# Swaps in a nanobody against a Kingella kingae MmcQ family protein

The target was an MmcQ family protein from Kingella kingae.

Target sequence: MAGTTHRPTIWCIARIFVDKIPTYAVYRHSSNRKWFAIVMQIAGTQIGLDDVDNLAVVNVKLLPEWITQLSGQHGFAPAYHMNKKHWLSVRLDNTLPSSQIVDLLKTGFEQTR

Starting nanobody, numbered sequentially along the chain: QLQLQESGPGLVKPSETLSLTCTVSGGSVSSSYAIDSWIRQPPGKGLEWIGHILFGEYTNYNPSLKNRVTISVDTSKNQFSLKLSSVTAADTAVYYCAREENGDDYKYSRGQGTLVTVSS

Structure prediction before any mutation:
């Protein structure tokens, strides 16, 4: 770390696609501590998947128009635990390319404060 | 309004288990938008995160303490608790319970703290 006292929080979450996906983790804006992403392991039944015992998801904070656009598309589910107006669950089980998920995380991070 | 209050013994003998309880009022310990945490501040030192529980269910612990820490929830009493086993003088600190809530806005609440002294 070349003299910087903190890294952007988005750097930390992008590492889940290089390293091991954590059992759970909360990602916050450093400026105001608001949550923008929550990685967790859930039972598949909690998002309507009867034949999946356990999977990783990330709840992503997004503007409502993004949630409206993405809802119902493969790889997305109504937010688990979080307010469905502002959050969407994204599967981390290779249903979606990791580059697509990283781009969505960056979009949510930049647009929701 | 949400309030957090620590309770438990202020004096614990070395090698015994430190046990504290946080009583939550104005909210639920199993809230789907809250993280409940234990933190401590040893005399003359900074704050140290002990661990937390998410949604009343998912726990994470400070790696330097994880083999001695248990955080649990009692929904019937609306409390969450800390057990820290095998204490030494290094565990003397002011202990705080805290809650982060991520509703429409971020909200942080912390108890007033309770001093726990580890001493013979």
């Amino acid at each position: 770390m070349a003299g910087t006292t903190h890294r952007p929080t988005i750097w930390c979450i992008a590492r889940i696609f290089v390293d091991k996906i954590p059992t759970y983790a909360v990602y916050r804006h450093s400026s105001n501590r608001k949550w923008f992403a929550i990685v967790m392991q859930i039972a598949g039944t909690q998002i309507g998947l009867d034949d999946v015992d356990n999977l990783a998801v990330v709840n992503v904070k997004l503007l409502p128009e993004w949630i409206t656009q993405l809802s119902g598309q493969h790889g997305f589910a109504p937010a688990y635990h979080m307010n469905k107006k502002h959050w969407l669950s994204v599967r981390l089980d290779n249903t979606l390319p990791s580059s697509q998920i990283v781009d969505l995380l960056k979009t949510g991070f930049e647009q929701t404060r | 309004q949400l309030q957090l209050q620590e309770s438990g013994p202020g004096l614990v003998k070395p090698s015994e288990t430190l046990s504290l309880t946080c009583t939550v009022s104005g909210g639920s310990v199993s809230s789907s938008y809250a993280i409940d945490s234990w933190i401590r501040q040893p005399p003359g030192k900074g704050l140290e995160w002990i661990g937390h529980i998410l949604f009343g269910e998912y726990t994470n612990y400070n790696p330097s303490l994880k083999n001695r820490v248990t955080i649990s929830v009692d929904t019937s009493k609306n409390q969450f608790s800390l057990k820290l086993s095998s204490v030494t003088a290094a565990d003397t600190a002011v202990y705080y319970c805290a809650r982060e809530e991520n509703g429409d806005d971020y909200k942080y609440s912390r108890g007033q703290g309770t001093l726990v002294t580890v001493s013979s």

All structures and effects on binding described here were computed, not measured.

## Round 1: Asn60Ser and Glu100Arg

The binder swaps Asn60Ser and Glu100Arg were predicted to be harmful, so the starting design remained the parent sequence. Asn60 in CDR2 had rested against target Tyr24, while Glu100 in CDR3 formed a salt bridge with target Arg28 and a hydrogen bond with target Trp35. The variant could not be placed reliably, but repulsion between two arginines was a plausible cause.

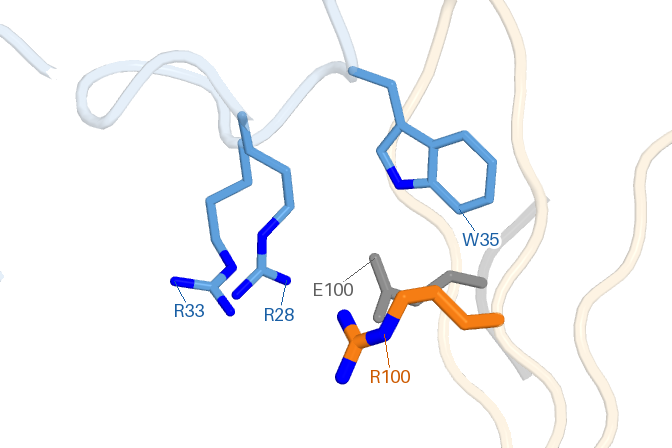
Binder Glu100Arg is shown with the old side chain in gray, the new one in orange and target Arg28, Arg33 and Trp35 in blue. The close-ups each come from a single predicted structure, whose polar contacts are dashed; the description keeps to bonds found in a majority of the models.

## Round 2: Tyr33Ser and Ile35Met

With Tyr33Ser and Ile35Met in CDR1, the design ranked higher and became the parent sequence. Tyr33 had grazed target Trp35, and serine also brushed target His81 and Met82. Methionine, like isoleucine, lay against target Val26 and Trp35. Its flexibility may have improved the fit, although neither swap was tested alone.

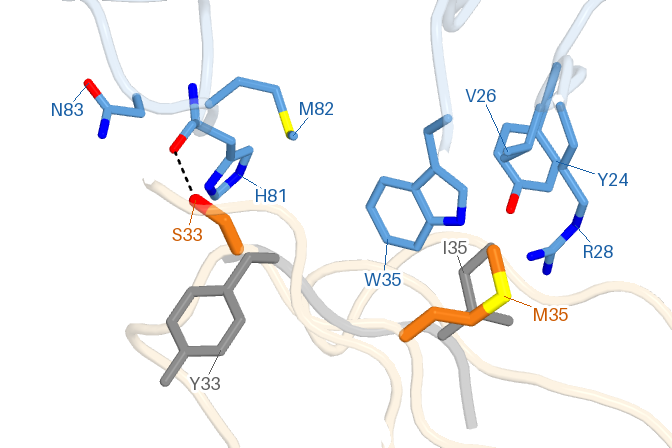
Binder Ile35Met and Tyr33Ser are shown with target Val26, Trp35, His81 and Met82.

## Round 3: Asn102Val and Asp104Leu

The CDR3 pair Asn102Val and Asp104Leu scored far below the parent sequence. Asn102 had leaned on target Trp35, and Asp104 had hydrogen-bonded to target Asn83. No dependable complex emerged, but these hydrocarbon side chains could not supply hydrogen bonds, which may have unsettled the loop.

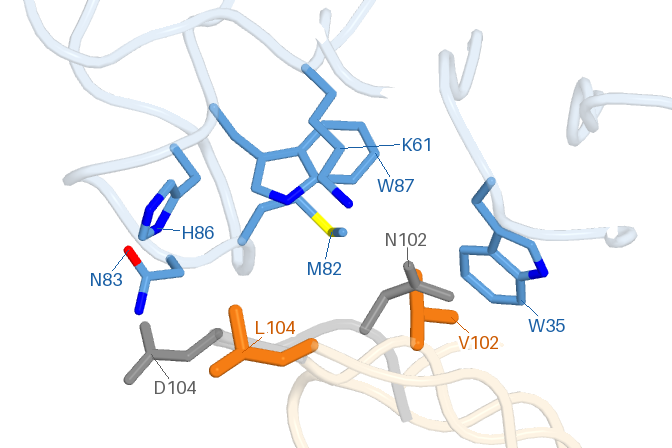
Binder Asn102Val and Asp104Leu appear beside target Trp35, Asn83, His86 and Trp87.

## Round 4: Ser33Trp and Asn102Phe

Ser33Trp with Asn102Phe was expected to give a much weaker binder. Ser33 had skimmed target Trp35, His81 and Met82, and Asn102 sat against the same tryptophan. Two added aromatic side chains may have crowded this area, though their positions were uncertain.

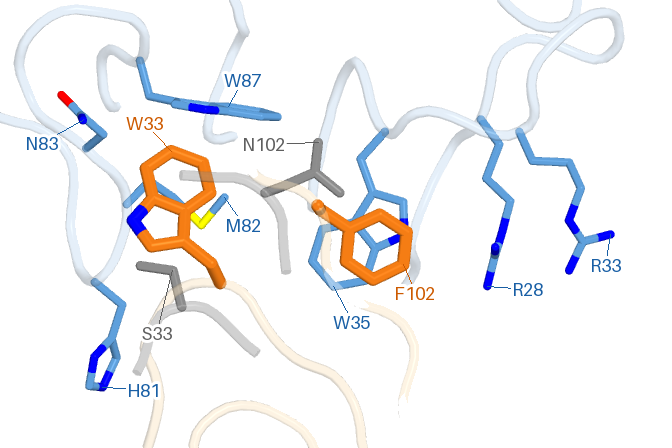
Binder Ser33Trp and Asn102Phe are drawn with target Trp35, His81 and Met82.

## Round 5: Glu100Asp

The single swap Glu100Asp ranked lower than the parent sequence. Glutamate had paired with target Arg28 while lying against target Trp35. Aspartate kept the charge but was one methylene shorter, perhaps too short to serve both partners. The modelled complex was too uncertain to confirm this.

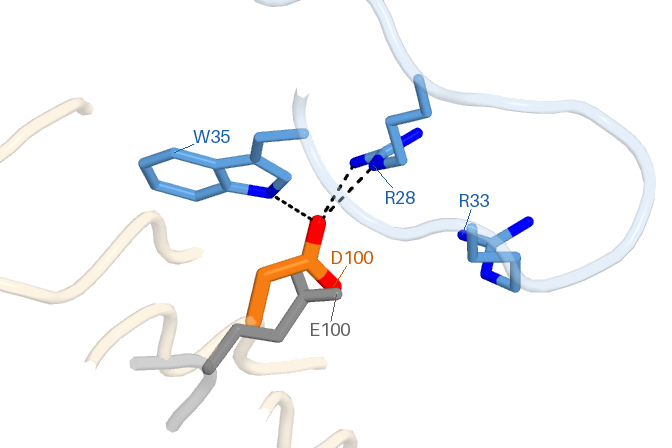
Binder Glu100Asp is shown with target Arg28, Arg33 and Trp35.

## Round 6: Phe55Met and Asp104Gln

Together, Phe55Met and Asp104Gln were predicted to be harmful. In CDR2, Phe55 had nestled against target Met40, His81 and Met82, while Asp104 bonded to target Asn83. Losing either the flat ring or the negative charge could have mattered, and there was no trustworthy structure to consult.

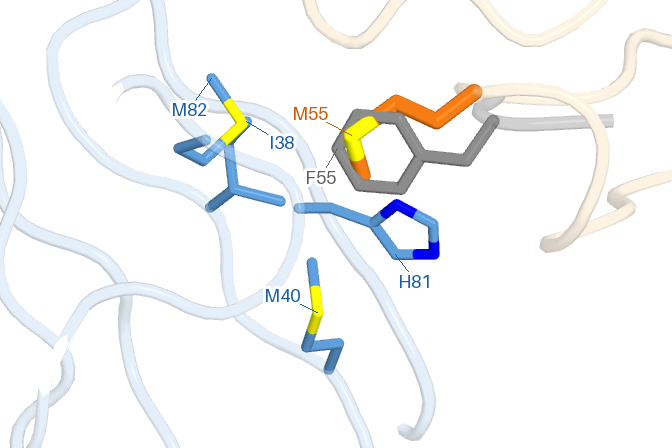
Binder Phe55Met appears with target Ile38, Met40, His81 and Met82.

## Round 7: Phe55Tyr and Glu100Asp

Phe55Tyr combined with Glu100Asp was predicted to be harmless, ranking about level with the parent sequence, which was retained. Tyrosine kept the ring's contacts with target Met40, His81 and Met82. Asp100 preserved the salt bridge to target Arg28 but no longer lay against target Trp35. Elsewhere, binder Trp49 met target Ala2, and binder Met35 lost target Val26. Since Glu100Asp alone had ranked lower, tyrosine may have offset its cost.

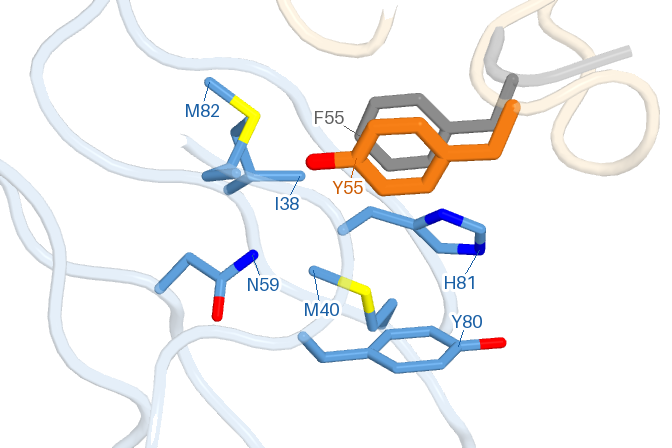
Binder Phe55Tyr is drawn with target Met40, Tyr80, His81 and Met82.

## Round 8: Asn102Val and Asp104His

Asn102Val and Asp104His ranked far lower. The original residues had engaged target Trp35 and Asn83, respectively, and their replacements could not be located with confidence. Polar histidine fared much as leucine had in round 3, suggesting that the shared valine, the loss of aspartate or both were responsible.

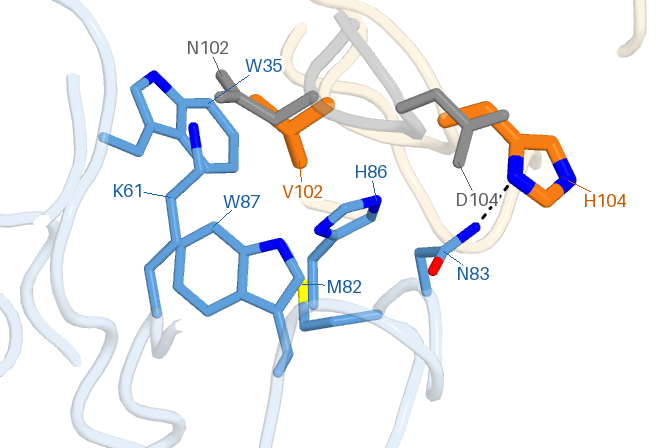
Binder Asn102Val and Asp104His are shown with target Trp35, Asn83 and His86.

## Round 9: Phe55Tyr and Asn102Val

The variant carrying Phe55Tyr and Asn102Val scored far below the parent sequence. Its binding geometry was unresolved. Because Tyr55 had been accommodated beside target Met40, His81 and Met82 in round 7, suspicion fell on valine, whose branched, nonpolar side chain may have suited the loop beside target Trp35 poorly.

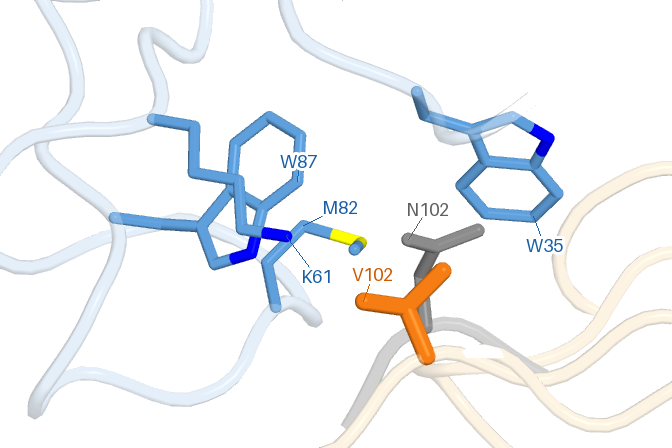
Binder Asn102Val is laid onto the earlier design's pose, with target Trp35, Lys61, Met82 and Trp87.

## Round 10: Ser32Gly

Ser32Gly in CDR1 was predicted to be helpful and was carried forward. In the parent sequence, serine had no consistent partner, whereas glycine lightly touched target His81 and Met82. Larger changes appeared in CDR3: the backbones of binder Asn102 and Gly103 gained hydrogen bonds to target Trp87, and binder Asp104 gained one to target His86. Glycine's small size and backbone freedom may have let the nanobody settle more closely.

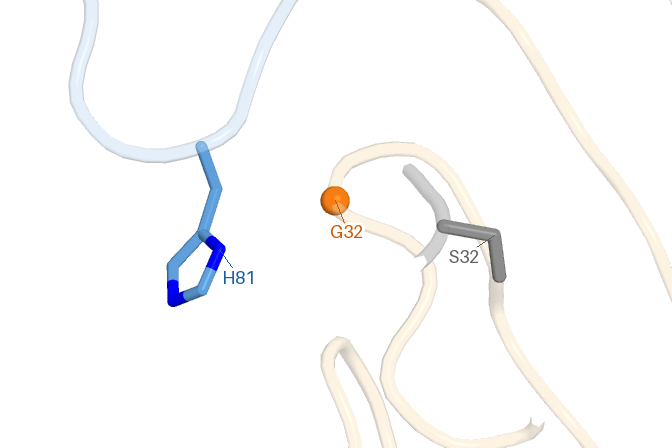
Binder Ser32Gly appears beside target His81.

## Round 11: Tyr58Val and Asn102Met

Tyr58Val and Asn102Met were expected to make a far weaker binder. Tyr58 in CDR2 had contacted target Tyr24, Met40 and Tyr80 and hydrogen-bonded to the backbone of target Gln41. Valine reached only Tyr24. Met102 lay against target Lys34 and Trp35, but lacked Asn102's hydrogen bonds to the Trp35 backbone and to target Trp87.

Binder Gly103 and Asp104 also lost their holds on target Trp87 and His86. New contacts between binder Glu57 and target His81 apparently could not repay losses in two loops.

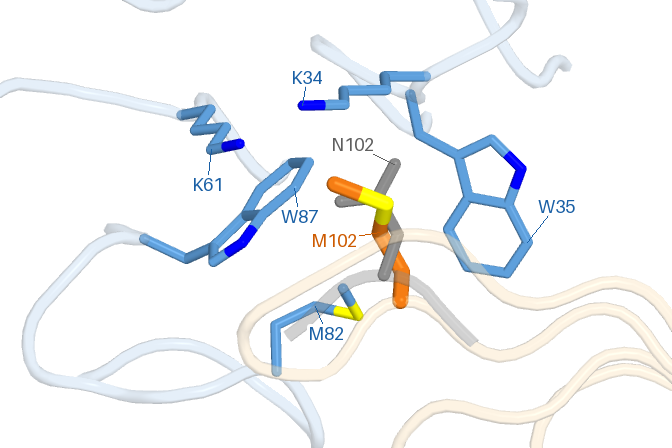
Binder Asn102Met is shown with target Lys34, Trp35 and Trp87.

## Round 12: Ala34Met and Asn102Phe

Pairing Ala34Met with Asn102Phe was predicted to be very harmful. Ala34 in CDR1 had only grazed target Trp35, whereas Asn102 had bonded to that residue's backbone. A phenyl ring could not make that bond, and both swaps added bulk. Without a reliable complex, either explanation remained tentative.

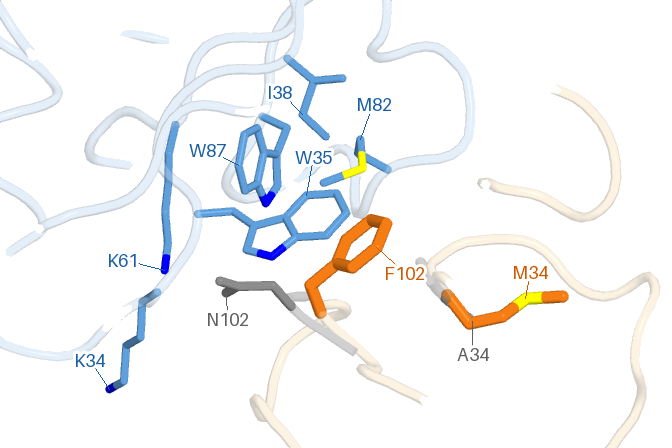
Binder Ala34Met and Asn102Phe are drawn with target Lys34, Trp35, Ile38 and Trp87.

## Round 13: Leu54Pro and Asp104Ile

Leu54Pro with Asp104Ile ranked far below the parent sequence. Leu54 in CDR2 had touched target Tyr24 and Trp35. Asp104 had hydrogen-bonded to target Asn83 and His86 and, through its backbone, to target Lys61. The new arrangement was uncertain, but proline may have distorted CDR2, and isoleucine offered no polar side chain.

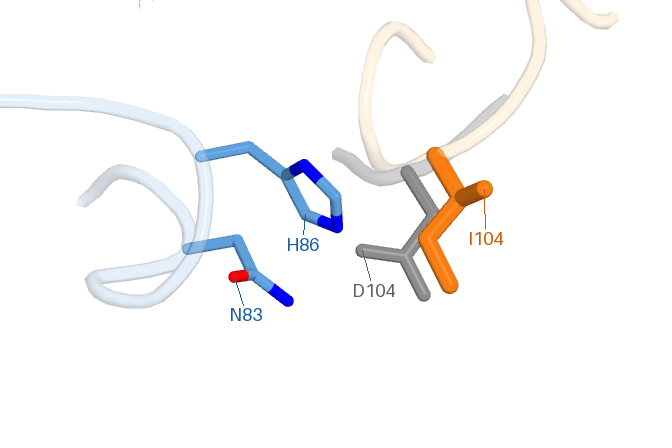
Binder Asp104Ile is laid onto the earlier design's pose, with target Asn83 and His86.

## Round 14: Asn102Phe and Asp104Asn

Asn102Phe and Asp104Asn scored far below the parent sequence. The affected contacts included those with target Trp35, Asn83, His86 and Trp87, and no convincing placement showed their fate. Asparagine at 104 retained aspartate's approximate shape, making phenylalanine the likelier culprit, although the lost charge could also have contributed.

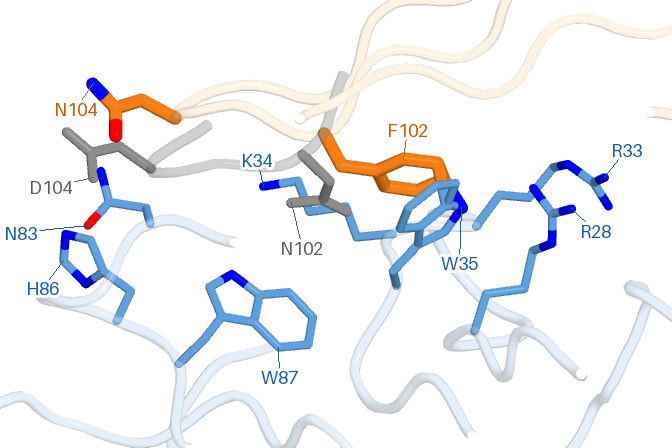
Binder Asn102Phe and Asp104Asn appear with target Trp35, Asn83, His86 and Trp87.

## Round 15: Tyr106Arg and Lys107Ser

Tyr106Arg and Lys107Ser in CDR3 were expected to give a stronger binder, and both entered the parent sequence. Tyrosine had rested on target Arg33 and Lys34, while arginine merely brushed target Asn32 and Lys34. Neither residue at binder position 107 held a lasting contact, and the backbone bond from binder Asn102 to target Trp87 disappeared. These contacts did not explain the gain.

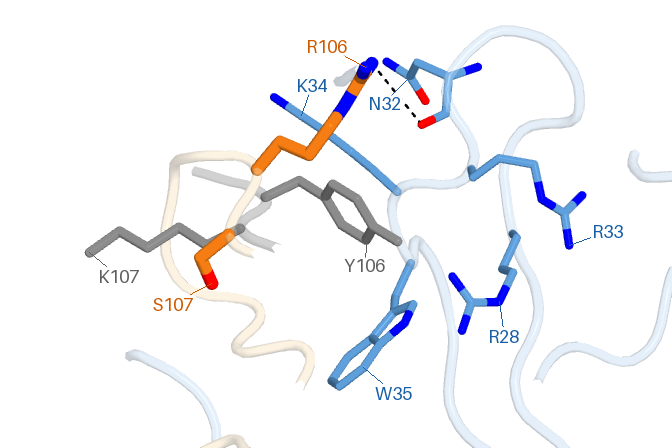
Binder Tyr106Arg and Lys107Ser are shown with target Asn32, Arg33 and Lys34.

## Round 16: Ser33Ile and Tyr58Phe

Ser33Ile and Tyr58Phe ranked lower and were not kept. Ser33 had by now settled against target Met82, whereas isoleucine only skimmed target Trp35 and His81. Phe58 retained contact with target Tyr24, Met40 and Tyr80 but, lacking a hydroxyl, lost the bond to the target Gln41 backbone. Either loss may have outweighed a new hydrogen bond from binder Glu57 to target His81.

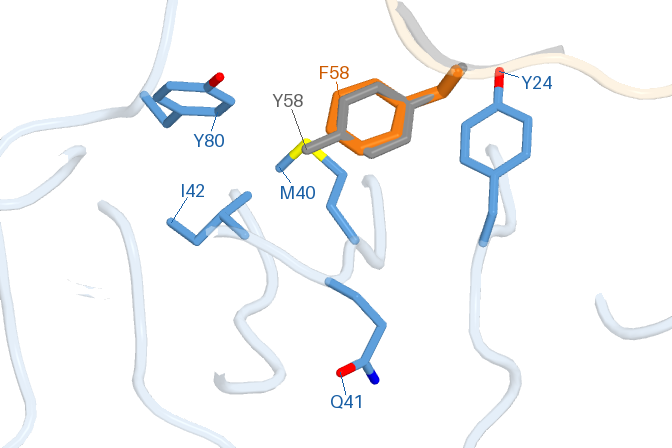
Binder Tyr58Phe is drawn with target Tyr24, Met40, Gln41 and Tyr80.

## The design with Ser32Gly, Tyr33Ser, Ile35Met, Tyr106Arg and Lys107Ser

The best design combined the swaps from rounds 2, 10 and 15. It ranked far higher than the starting nanobody, and its interface was predicted with confidence.

Final sequence: QLQLQESGPGLVKPSETLSLTCTVSGGSVSSGSAMDSWIRQPPGKGLEWIGHILFGEYTNYNPSLKNRVTISVDTSKNQFSLKLSSVTAADTAVYYCAREENGDDRSYSRGQGTLVTVSS

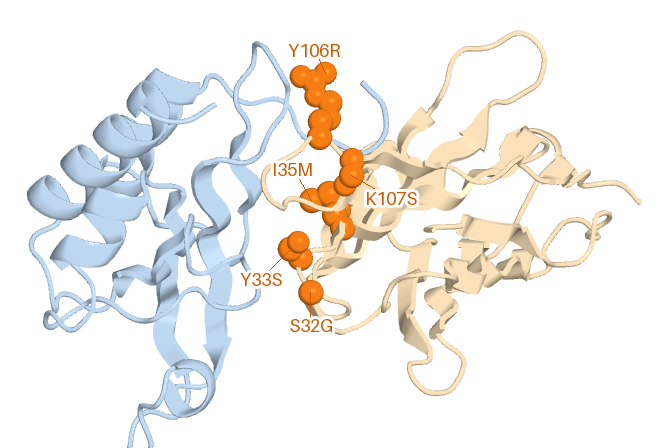
The whole final complex is shown with the target in pale blue, the binder in pale orange and side chains that differ from the start as orange spheres.

In CDR2, the predictions favored aromatic side chains: phenylalanine or tyrosine at 55 against target Met40, His81 and Met82, and tyrosine at 58, with its hydroxyl reaching the target Gln41 backbone. Binder His52 and Leu54 contacted target Tyr24, and binder Glu57 bonded to target Tyr80. In CDR1, they favored small residues at 32 and 33 beside target His81 and Met82, together with methionine at 35 against target Val26 and Trp35.

In CDR3, they favored polar side chains: glutamate at 100 to reach both target Arg28 and Trp35, asparagine at 102 beside that tryptophan, and aspartate at 104 near target Asn83 and His86. Binder Arg106 and Ser107 were favored as a pair, for unclear reasons.

The predictions argued most against hydrophobic replacements for binder Asn102, all of which ranked far lower, although each came with a second swap. Replacing binder Asp104, reversing the charge at 100, placing proline at 54 and removing the ring at 55 or the hydroxyl at 58 were also disfavored, again only in paired swaps.